# Side-chain changes in an antibody Fv modelled against a TrkA RCK domain

The target was the RCK C-terminal domain of Trk system potassium uptake protein TrkA homolog 2 from Methanosarcina mazei: IDAEMFAGGKVQMMEFAIRPDNRLVGKRMQDIELEDCCIVSAIFRNNDIIIPHGDDFIKANDHMVVVGKPRAMADLENVFGN

The starting binder was an antibody Fv with heavy and light variable domains: VH: QVQLQESGPGLVKPSETLSLTCTVSGFPKKPGYVHWVRQAPGKGLEWLGVINGGGNTVYNTPFTSRLTISVDTSKNQFSLKLSSVTAADTAVYYCAREWLSVIDHWGQGTLVTVSS VL: EIVLTQSPDFQSVTPKEKVTITCRASQSVGNDLHWYQQKPDQSPKLLIKHASKLHSGIPSRFSGSGSGTDFTLTINSLEAEDAATYYCQQDYSDRDTFGQGTKLEIK

Co-folded model of the target and the binder:
């Protein structure tokens, strides 16, 4: 999945694809435990761009655009990947 | 119910290599970053280094010539080797798990004494 | 290397009083400053993450503040169980460092 670096390498943006069997499917954005490292800045869904709010649900095949600290990105595969 | 356990010999002779293993359980599928930290008796915490699941390491500068940190991802085991030890290396050695950019779980620590 | 200097090194305090511990970084660490508690013969325990966020399960009498170079850990209404050594830690650079520690004892 795509990754971009910003702010002299202090901030990274990554895209994570949500597989249909992912445990997050059907959960709300507010239920994702991202601590203070990261924020889901956008969701790509069916060619639409969604700016998510806490009560938005995660659906199969969503692409989550996450912005945050580069060091946390490896852990985000455990959050979004399965 | 994250757990880390350090293991290894409690006594090491001067000039030999200190070797420790940290076994990590209760974490998500892929291990992230694991840190090694030591504490000499009566002293503060001293960061030794960190490794991720891909084997990438960063070592504290004074230890770069003596320290090797490695991982066996199939066993969720992290290893520390410190060569050419002296009495100054006597300490409690901890492994600790980083999650989402913060160290949030520590092992119980294991005392290693360097003595002839 | 980013040096963290804590103050004071040692403090003897009376229960129920407010305690303030400071941590000063030799260069800015943003909010990448965390606080740990270590009781005798125990492992360190995370108290405050990212300067001001209380870790899960930590009593609300603990709080943290600051950003950049100057950080404070506060214990409002000290309890006897809070007798411990407290460390600040930064992970802003790729090499972590800890402060030298602040030991609190109960009078």
């Amino acid at each position: 999945i795509d990754a971009e670096m910003f702010a002299g390498g202090k901030v990274q943006m990554m895209e994570f694809a949500i597989r249909p069997d992912n445990r997050l499917v059907g959960k709300r954005m507010q239920d994702i435990e991202l601590e203070d490292c990261c924020i889901v800045s956008a969701i790509f869904r069916n060619n639409d761009i969604i700016i998510p709010h806490g009560d938005d649900f995660i659906k199969a095949n969503d692409h989550m655009v996450v912005v945050g600290k580069p060091r946390a990105m490896a852990d985000l595969e455990n959050v979004f990947g399965n | 119910q994250v757990q880390l356990q350090e293991s290894g010999p409690g006594l090491v002779k001067p000039s030999e290599t200190l070797s420790l293993t940290c076994t990590v359980s209760g974490f998500p599928k892929k291990p992230g970053y694991v840190h090694w930290v030591r504490q000499a008796p009566g002293k503060g915490l001293e960061w030794l280094g960190v490794i991720n699941g891909g084997g990438n390491t960063v070592y504290n500068t004074p230890f770069t010539s003596r320290l090797t940190i490695s991982v066996d991802t199939s066993k969720n085991q992290f290893s520390l080797k410190l060569s050419s030890v002296t009495a100054a290396d006597t300490a409690v050695y901890y492994c600790a798990r980083e999650w989402l950019s913060v160290i949030d779980h520590w092992g119980q620590g294991t005392l290693v004494t360097v003595s002839s | 290397e980013i040096v963290l200097t804590q103050s004071p090194d040692f403090q003897s305090v009376t229960p129920k009083e407010k305690v303030t511990i400071t941590c000063r970084a030799s260069q800015s660490v943003g909010n990448d400053l965390h606080w740990y508690q270590q009781k005798p013969d125990q492992s360190p325990k995370l108290l405050i993450k990212h300067a001001s966020k209380l870790h899960s399960g930590i009593p609300s009498r603990f709080s943290g503040s600051g950003s950049g170079t100057d950080f404070t850990l506060t214990i409002n209404s000290l309890e006897a169980e809070d007798a411990a050594t407290y460390y600040c830690q930064q992970d802003y650079s790729d090499r972590d460092t800890f402060g030298q520690g602040t030991k609190l004892e109960i009078k």

Numbering runs sequentially along each chain and follows no antibody scheme. Binder residues are marked heavy or light, and all others belong to the target. Every structure was modelled, so each effect on binding is a prediction and not a measurement.

The site comprised a helical stretch from R71 to V79, an acidic loop from E33 to C37, and the nearby K69 and K10. In the starting model, heavy CDR3 spanned the helix and the acidic loop, while heavy CDR1 met the helix at R71, E77 and N78. The light chain touched E35, D36 and both lysines. Each variant was made from the current lead, initially the starting design, and compared with it.

Variant 1. The changes were heavy K29L and heavy S101W. The lysine had grazed N78 and N82, and the serine had lain at the edge of K69, A72 and D75. Predicted affinity was far lower, and the binder could not be placed reliably. Tryptophan may have been too bulky for the space beside the helix, although its effect was not separated from that of the leucine.

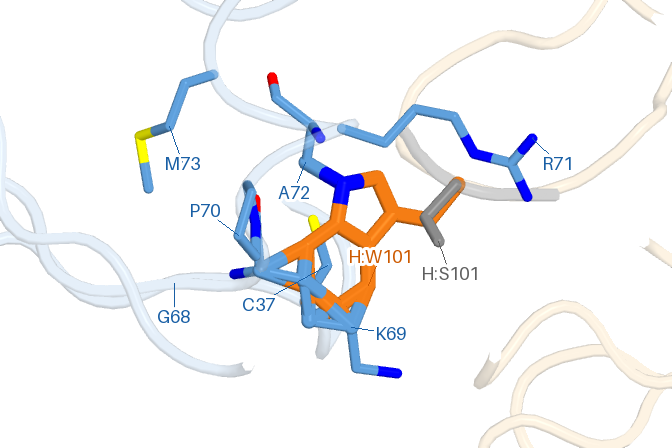
Heavy S101W is shown with the old side chain in gray, the new one in orange, and target residues, including K69, R71 and A72, in blue. Dashes in these pictures mark polar contacts in a single prediction; the text follows the consensus of the predictions, so the two can differ.

Variant 2. Heavy K30N was paired with heavy D104E. The lysine had formed a salt bridge with E77 and a backbone hydrogen bond to N78, whereas the aspartate had no steady target contact. The variant ranked about level with the current lead and was not kept. Heavy N30 hydrogen-bonded to E77 and retained the bond to N78. Heavy F27 replaced heavy P28 against N78, and heavy R97 gained a salt bridge with D75. These exchanges may have roughly cancelled.

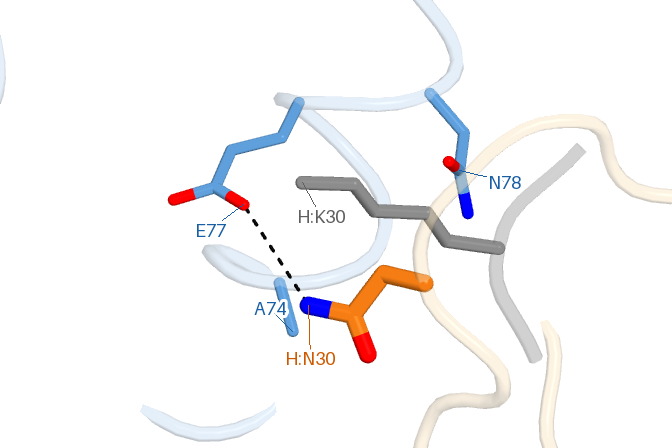
Heavy K30N is shown beside target A74, E77 and N78.

Variant 3. Heavy P28L and light K53R altered residues that had rested against N78 and D36, respectively. The predicted effect was neutral, and the lead stood. Light R53 stayed against D36 and added a salt bridge to it. Heavy L28 made no lasting contact, but heavy K29 now lay against N78, perhaps making up for the proline.

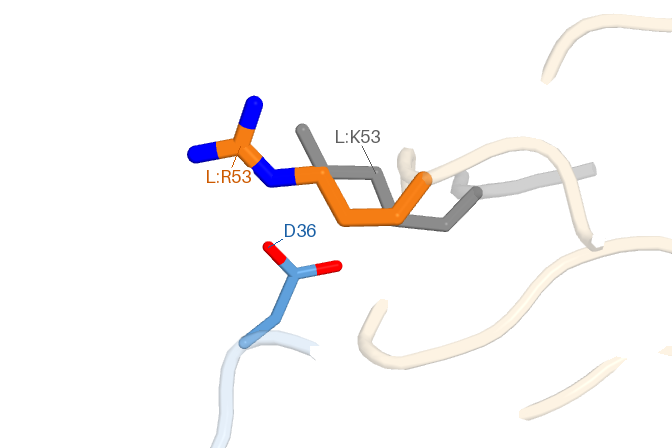
Light K53R is shown with target D36.

Variant 4. Heavy K29Q accompanied heavy L100N. The lysine had only brushed N78 and N82, while the leucine had nestled among L34, E35, C37 and L76 and made a backbone hydrogen bond to D75. This variant ranked far lower. Its model was too uncertain to supply contacts, but a polar amide would plausibly be a poor substitute for leucine in the largely nonpolar pocket between loop and helix.

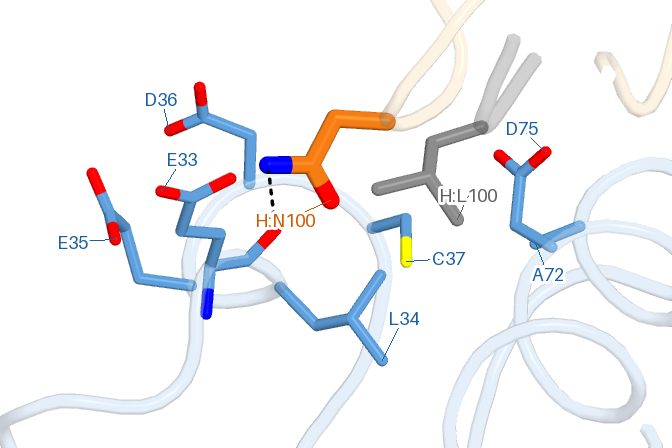
Heavy L100N is shown with target residues E33 to C37, A72 and D75.

Variant 5. Heavy Y33D replaced a ring that had lain against R71, and heavy S101T enlarged the serine bordering K69, A72 and D75. The pair underperformed in silico, and no dependable binding arrangement emerged. Aspartate might have been expected to attract R71, but it lacks the reach and surface of tyrosine. Lost packing was therefore one possible cause, though the threonine could also have contributed.

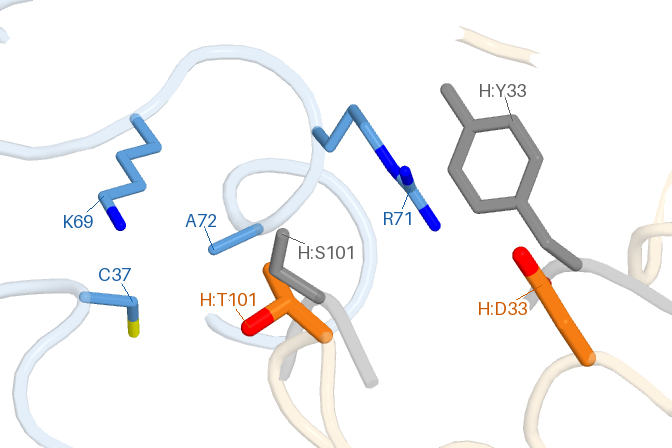
Heavy S101T and heavy Y33D are shown with target C37, K69, R71 and A72.

Variant 6. Heavy E98Y was combined with light K53H. The glutamate had lain along R71 and formed a salt bridge with it, and the lysine had touched D36. The predicted effect was negative, and the binder's position was left uncertain. Both changes removed a charge complementary to the neighbouring target residue, so either or both could have been responsible.

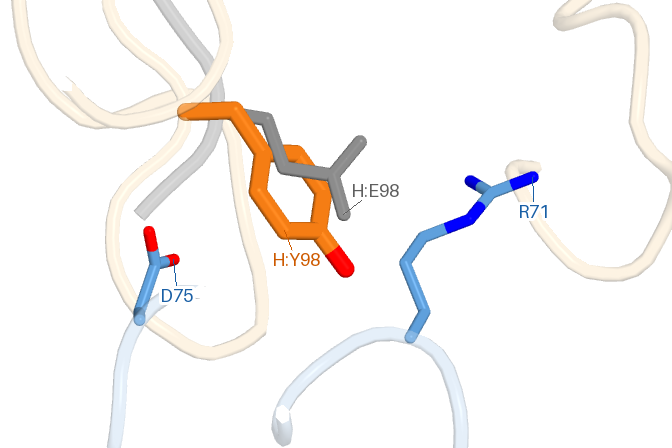
Heavy E98Y is shown near target R71 and D75.

Variant 7. Heavy L100N was tried with light D32T. The leucine had occupied the pocket lined by L34, E35, C37 and L76, and the aspartate had formed a salt bridge with K69. Predicted affinity was much lower, with no trustworthy model of the complex. Two large losses now shared heavy L100N, which suggested a need for the nonpolar side chain, although that change was never tested alone.

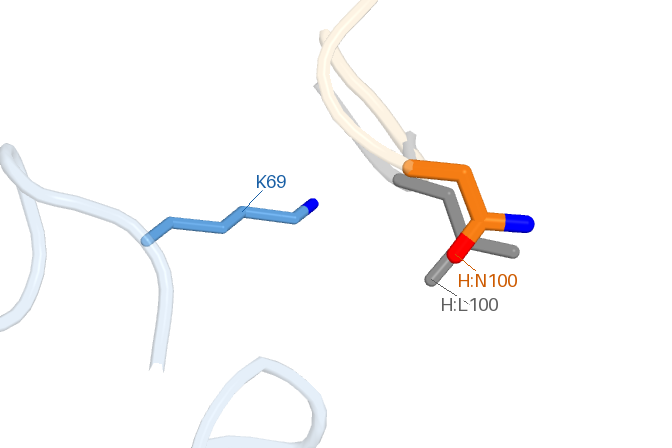
Heavy L100N is shown with target K69, with the earlier binder superimposed on the variant's pose.

Variant 8. Heavy P28T and heavy K30N changed two CDR1 residues. The proline had leaned on N78, and the lysine had bonded to E77 and, through the backbone, to N78. The variant underperformed by a wide margin in silico and gave no reliable contacts to explain why. Because heavy K30N had been tolerated in variant 2, suspicion fell on the threonine or the combination. Losing proline was not a sufficient explanation, since leucine had been tolerated there in variant 3.

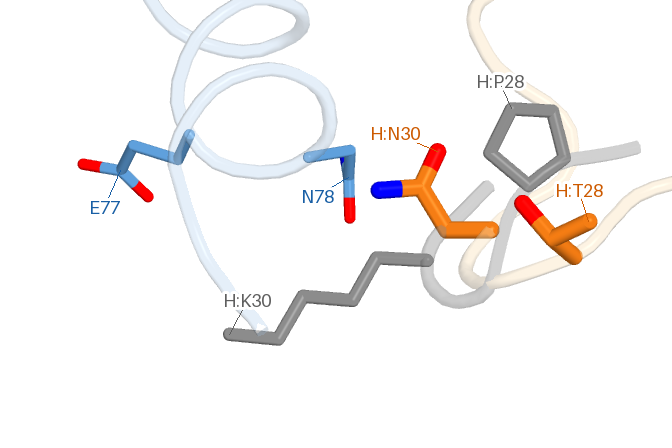
Heavy K30N and heavy P28T are shown beside target E77 and N78.

Variant 9. Heavy K29T came with heavy W99H. The lysine had skimmed N78 and N82, and the tryptophan had covered D75, N78 and V79. The variant ranked lower, so the starting design remained the lead. No binding geometry could be assigned with confidence, but the smaller, more polar histidine probably could not cover the helix surface as tryptophan had.

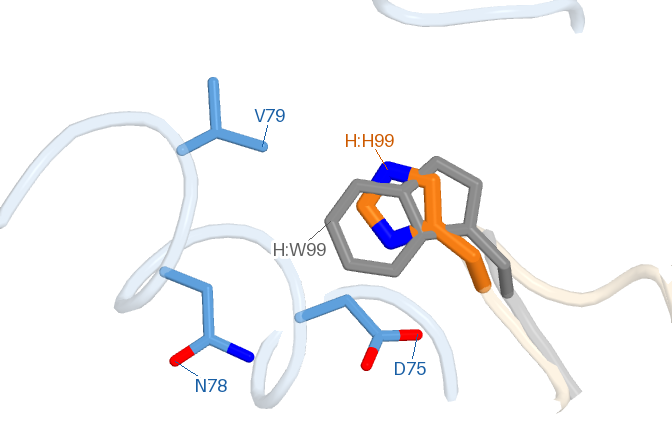
Heavy W99H is shown with target D75, N78 and V79.

Variant 10. Heavy K29Y was joined by heavy V102L. The lysine had made only glancing contact with N78 and N82, and the valine had no steady partner on the target. Predicted affinity was higher, and this variant became the current lead. Heavy Y29 settled against N78 and V79, whereas heavy L102 only grazed D36. Heavy S101 closed on K69, and light K49 gained packing and a salt bridge with D36. In exchange, heavy P28 and heavy W99 lost their packing against N78, and heavy K30 lost its salt bridge with E77. A broad aromatic ring on the helix was the likeliest source of the gain, but the two changes had not been separated.

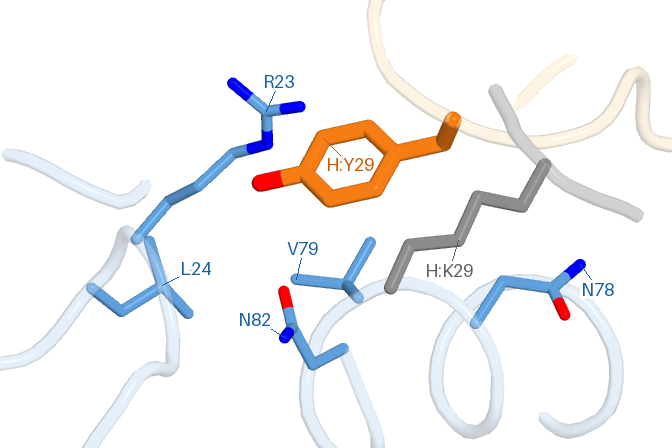
Heavy K29Y is shown among target R23, L24, N78, V79 and N82.

Variant 11. Heavy P28E and heavy K30S replaced residues that, in the new lead, only brushed R23 and N78, respectively. Predicted affinity was essentially unchanged, and neither was carried forward. Heavy E28 formed a salt bridge with R23, and heavy S30 made a backbone hydrogen bond to N78. Heavy L100 gained packing against E35 and A72, and heavy S101 bonded to the A72 backbone. However, light K49 lost its packing and salt bridge with D36, and light H50 also lost its packing there, which may have offset the gains.

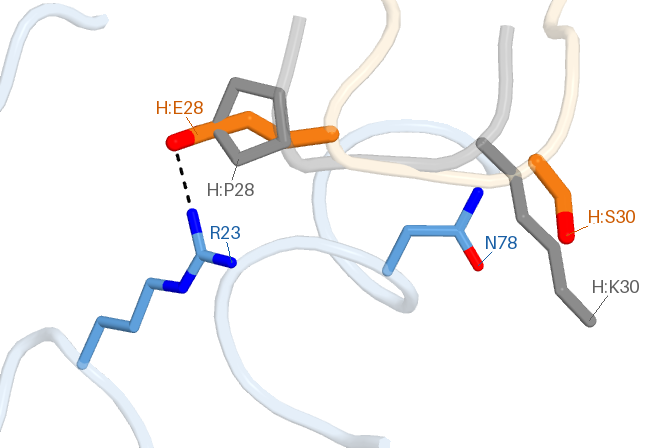
Heavy P28E and heavy K30S are shown with target R23 and N78.

Variant 12. Heavy L102V restored the original valine, alongside light K53R. The leucine had grazed D36, and in this lead the lysine formed a salt bridge with it. The variant ranked about the same and was set aside. Heavy V102 had no steady contact, and light R53 only skirted E35 and D36. New contacts joined heavy P28 to R23 and light N31 and light H50 to K69, while heavy S101 lost its packing against K69 and light Y92 its backbone bond to K10. Tolerance of the reversal supported heavy Y29 as the main contributor in variant 10, provided the arginine was not masking a loss.

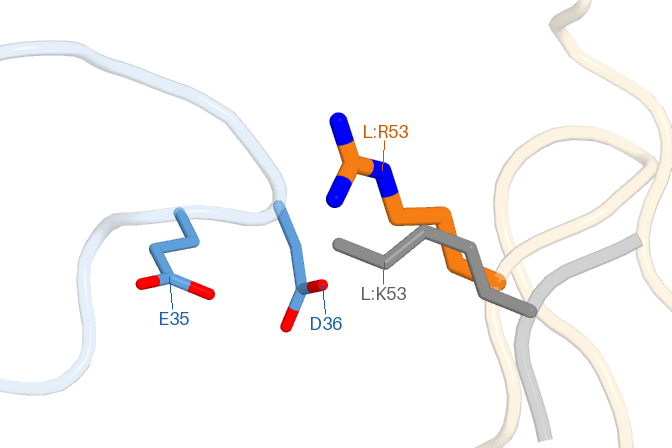
Light K53R is shown beside target E35 and D36.

Variant 13. Heavy P28T was paired with heavy W99K. The proline had lightly touched R23, and the tryptophan had rested on D75 and V79. The predicted effect was strongly negative, and the complex could not be modelled with confidence. Together with variant 9, this suggested that the helix favored a large aromatic side chain, even where lysine might have paired with D75. Heavy P28T had also appeared in an earlier large loss, however, and could have shared the responsibility.

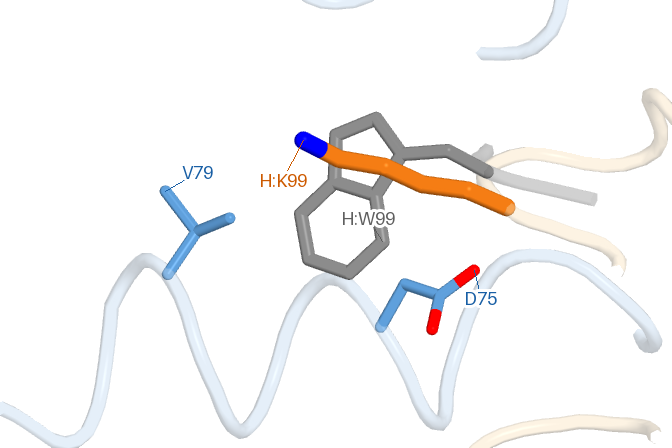
Heavy W99K is shown with target D75 and V79.

Variant 14. Heavy S101V was made alone, at a serine that lay against K69. The variant slightly outperformed the current lead in silico and replaced it. Valine kept the K69 contact and extended to R71 and A72, although light H50 lost a hydrogen bond to K69 and light Y92 lost its packing and backbone bond with K10. The small gain belonged to this one change, probably because a compact nonpolar group filled space that tryptophan would overfill. The similarly shaped threonine in variant 5 was more polar and had been accompanied by heavy Y33D.

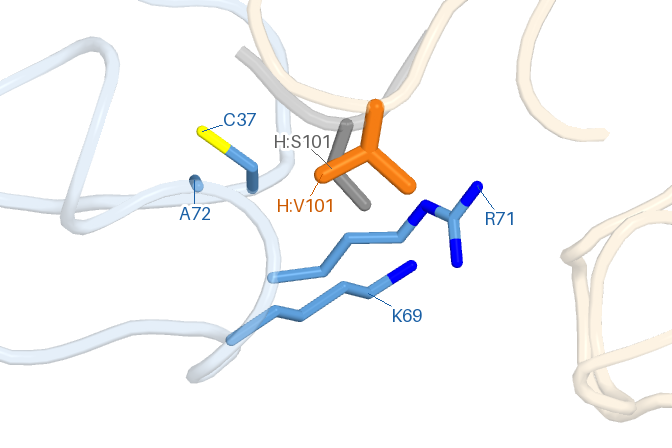
Heavy S101V is shown among target C37, K69, R71 and A72.

Variant 15. Heavy Y33R was combined with light D91Y. The tyrosine had lain against R71, and the aspartate had no steady target contact. The variant ranked slightly higher and became the lead. Heavy R33 still lay against R71, despite bringing two positive charges together, and light Y91 made a backbone hydrogen bond to R71. Heavy P28 bonded to R23, light N31 bonded to K69, and heavy L102 met E35, while heavy E98 lost its packing against R71 and heavy V101 its packing against K69. Arginine's length may have preserved contact that aspartate could not, with nearby acidic groups easing the repulsion, but neither change could be credited alone.

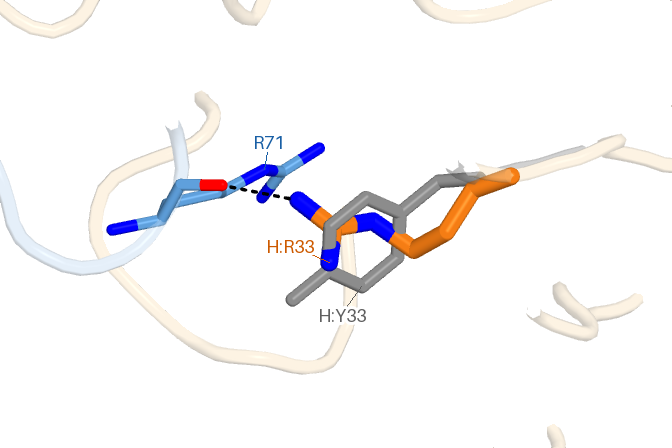
Heavy Y33R is shown beside target R71.

Variant 15 was the best design overall: VH: QVQLQESGPGLVKPSETLSLTCTVSGFPYKPGRVHWVRQAPGKGLEWLGVINGGGNTVYNTPFTSRLTISVDTSKNQFSLKLSSVTAADTAVYYCAREWLVLIDHWGQGTLVTVSS VL: EIVLTQSPDFQSVTPKEKVTITCRASQSVGNDLHWYQQKPDQSPKLLIKHASKLHSGIPSRFSGSGSGTDFTLTINSLEAEDAATYYCQQYYSDRDTFGQGTKLEIK

It carried heavy K29Y, heavy Y33R, heavy S101V, heavy V102L and light D91Y. It ranked far higher than the starting design, and its interface was predicted with moderate confidence.

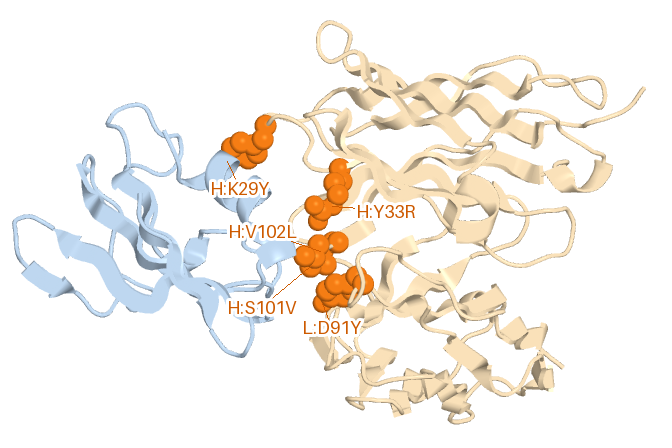
The whole final complex is shown with the target in pale blue, the binder in pale orange, and side chains that differ from the start as orange spheres.

For this target, the predictions favored a nonpolar centre supplied by heavy CDR3. Heavy L100 filled the pocket between the acidic loop and the helix, the large ring of heavy W99 covered D75 and V79, and the compact heavy V101 fitted against R71 and A72. An aromatic side chain at heavy position 29 appeared to extend that surface over N78 and V79. Of these preferences, only the slight one for valine rested on an isolated change.

Around that centre, the favored models mostly matched the target's charges. Heavy E98 and light D96 paired with R71, light D32 with K69, and light K49 with E35 and D36. Heavy position 33 seemed to need enough length to lie against R71 more than it needed an opposite charge. Added salt bridges at the rim, from heavy E28 or light R53, came with no net predicted gain.

The predictions argued against polar replacements for heavy W99 or heavy L100, great bulk at heavy position 101, aspartate at heavy position 33, threonine at heavy position 28, and removal of the acidic partners of R71 and K69. Each of these cautions was inferred from variants with paired changes.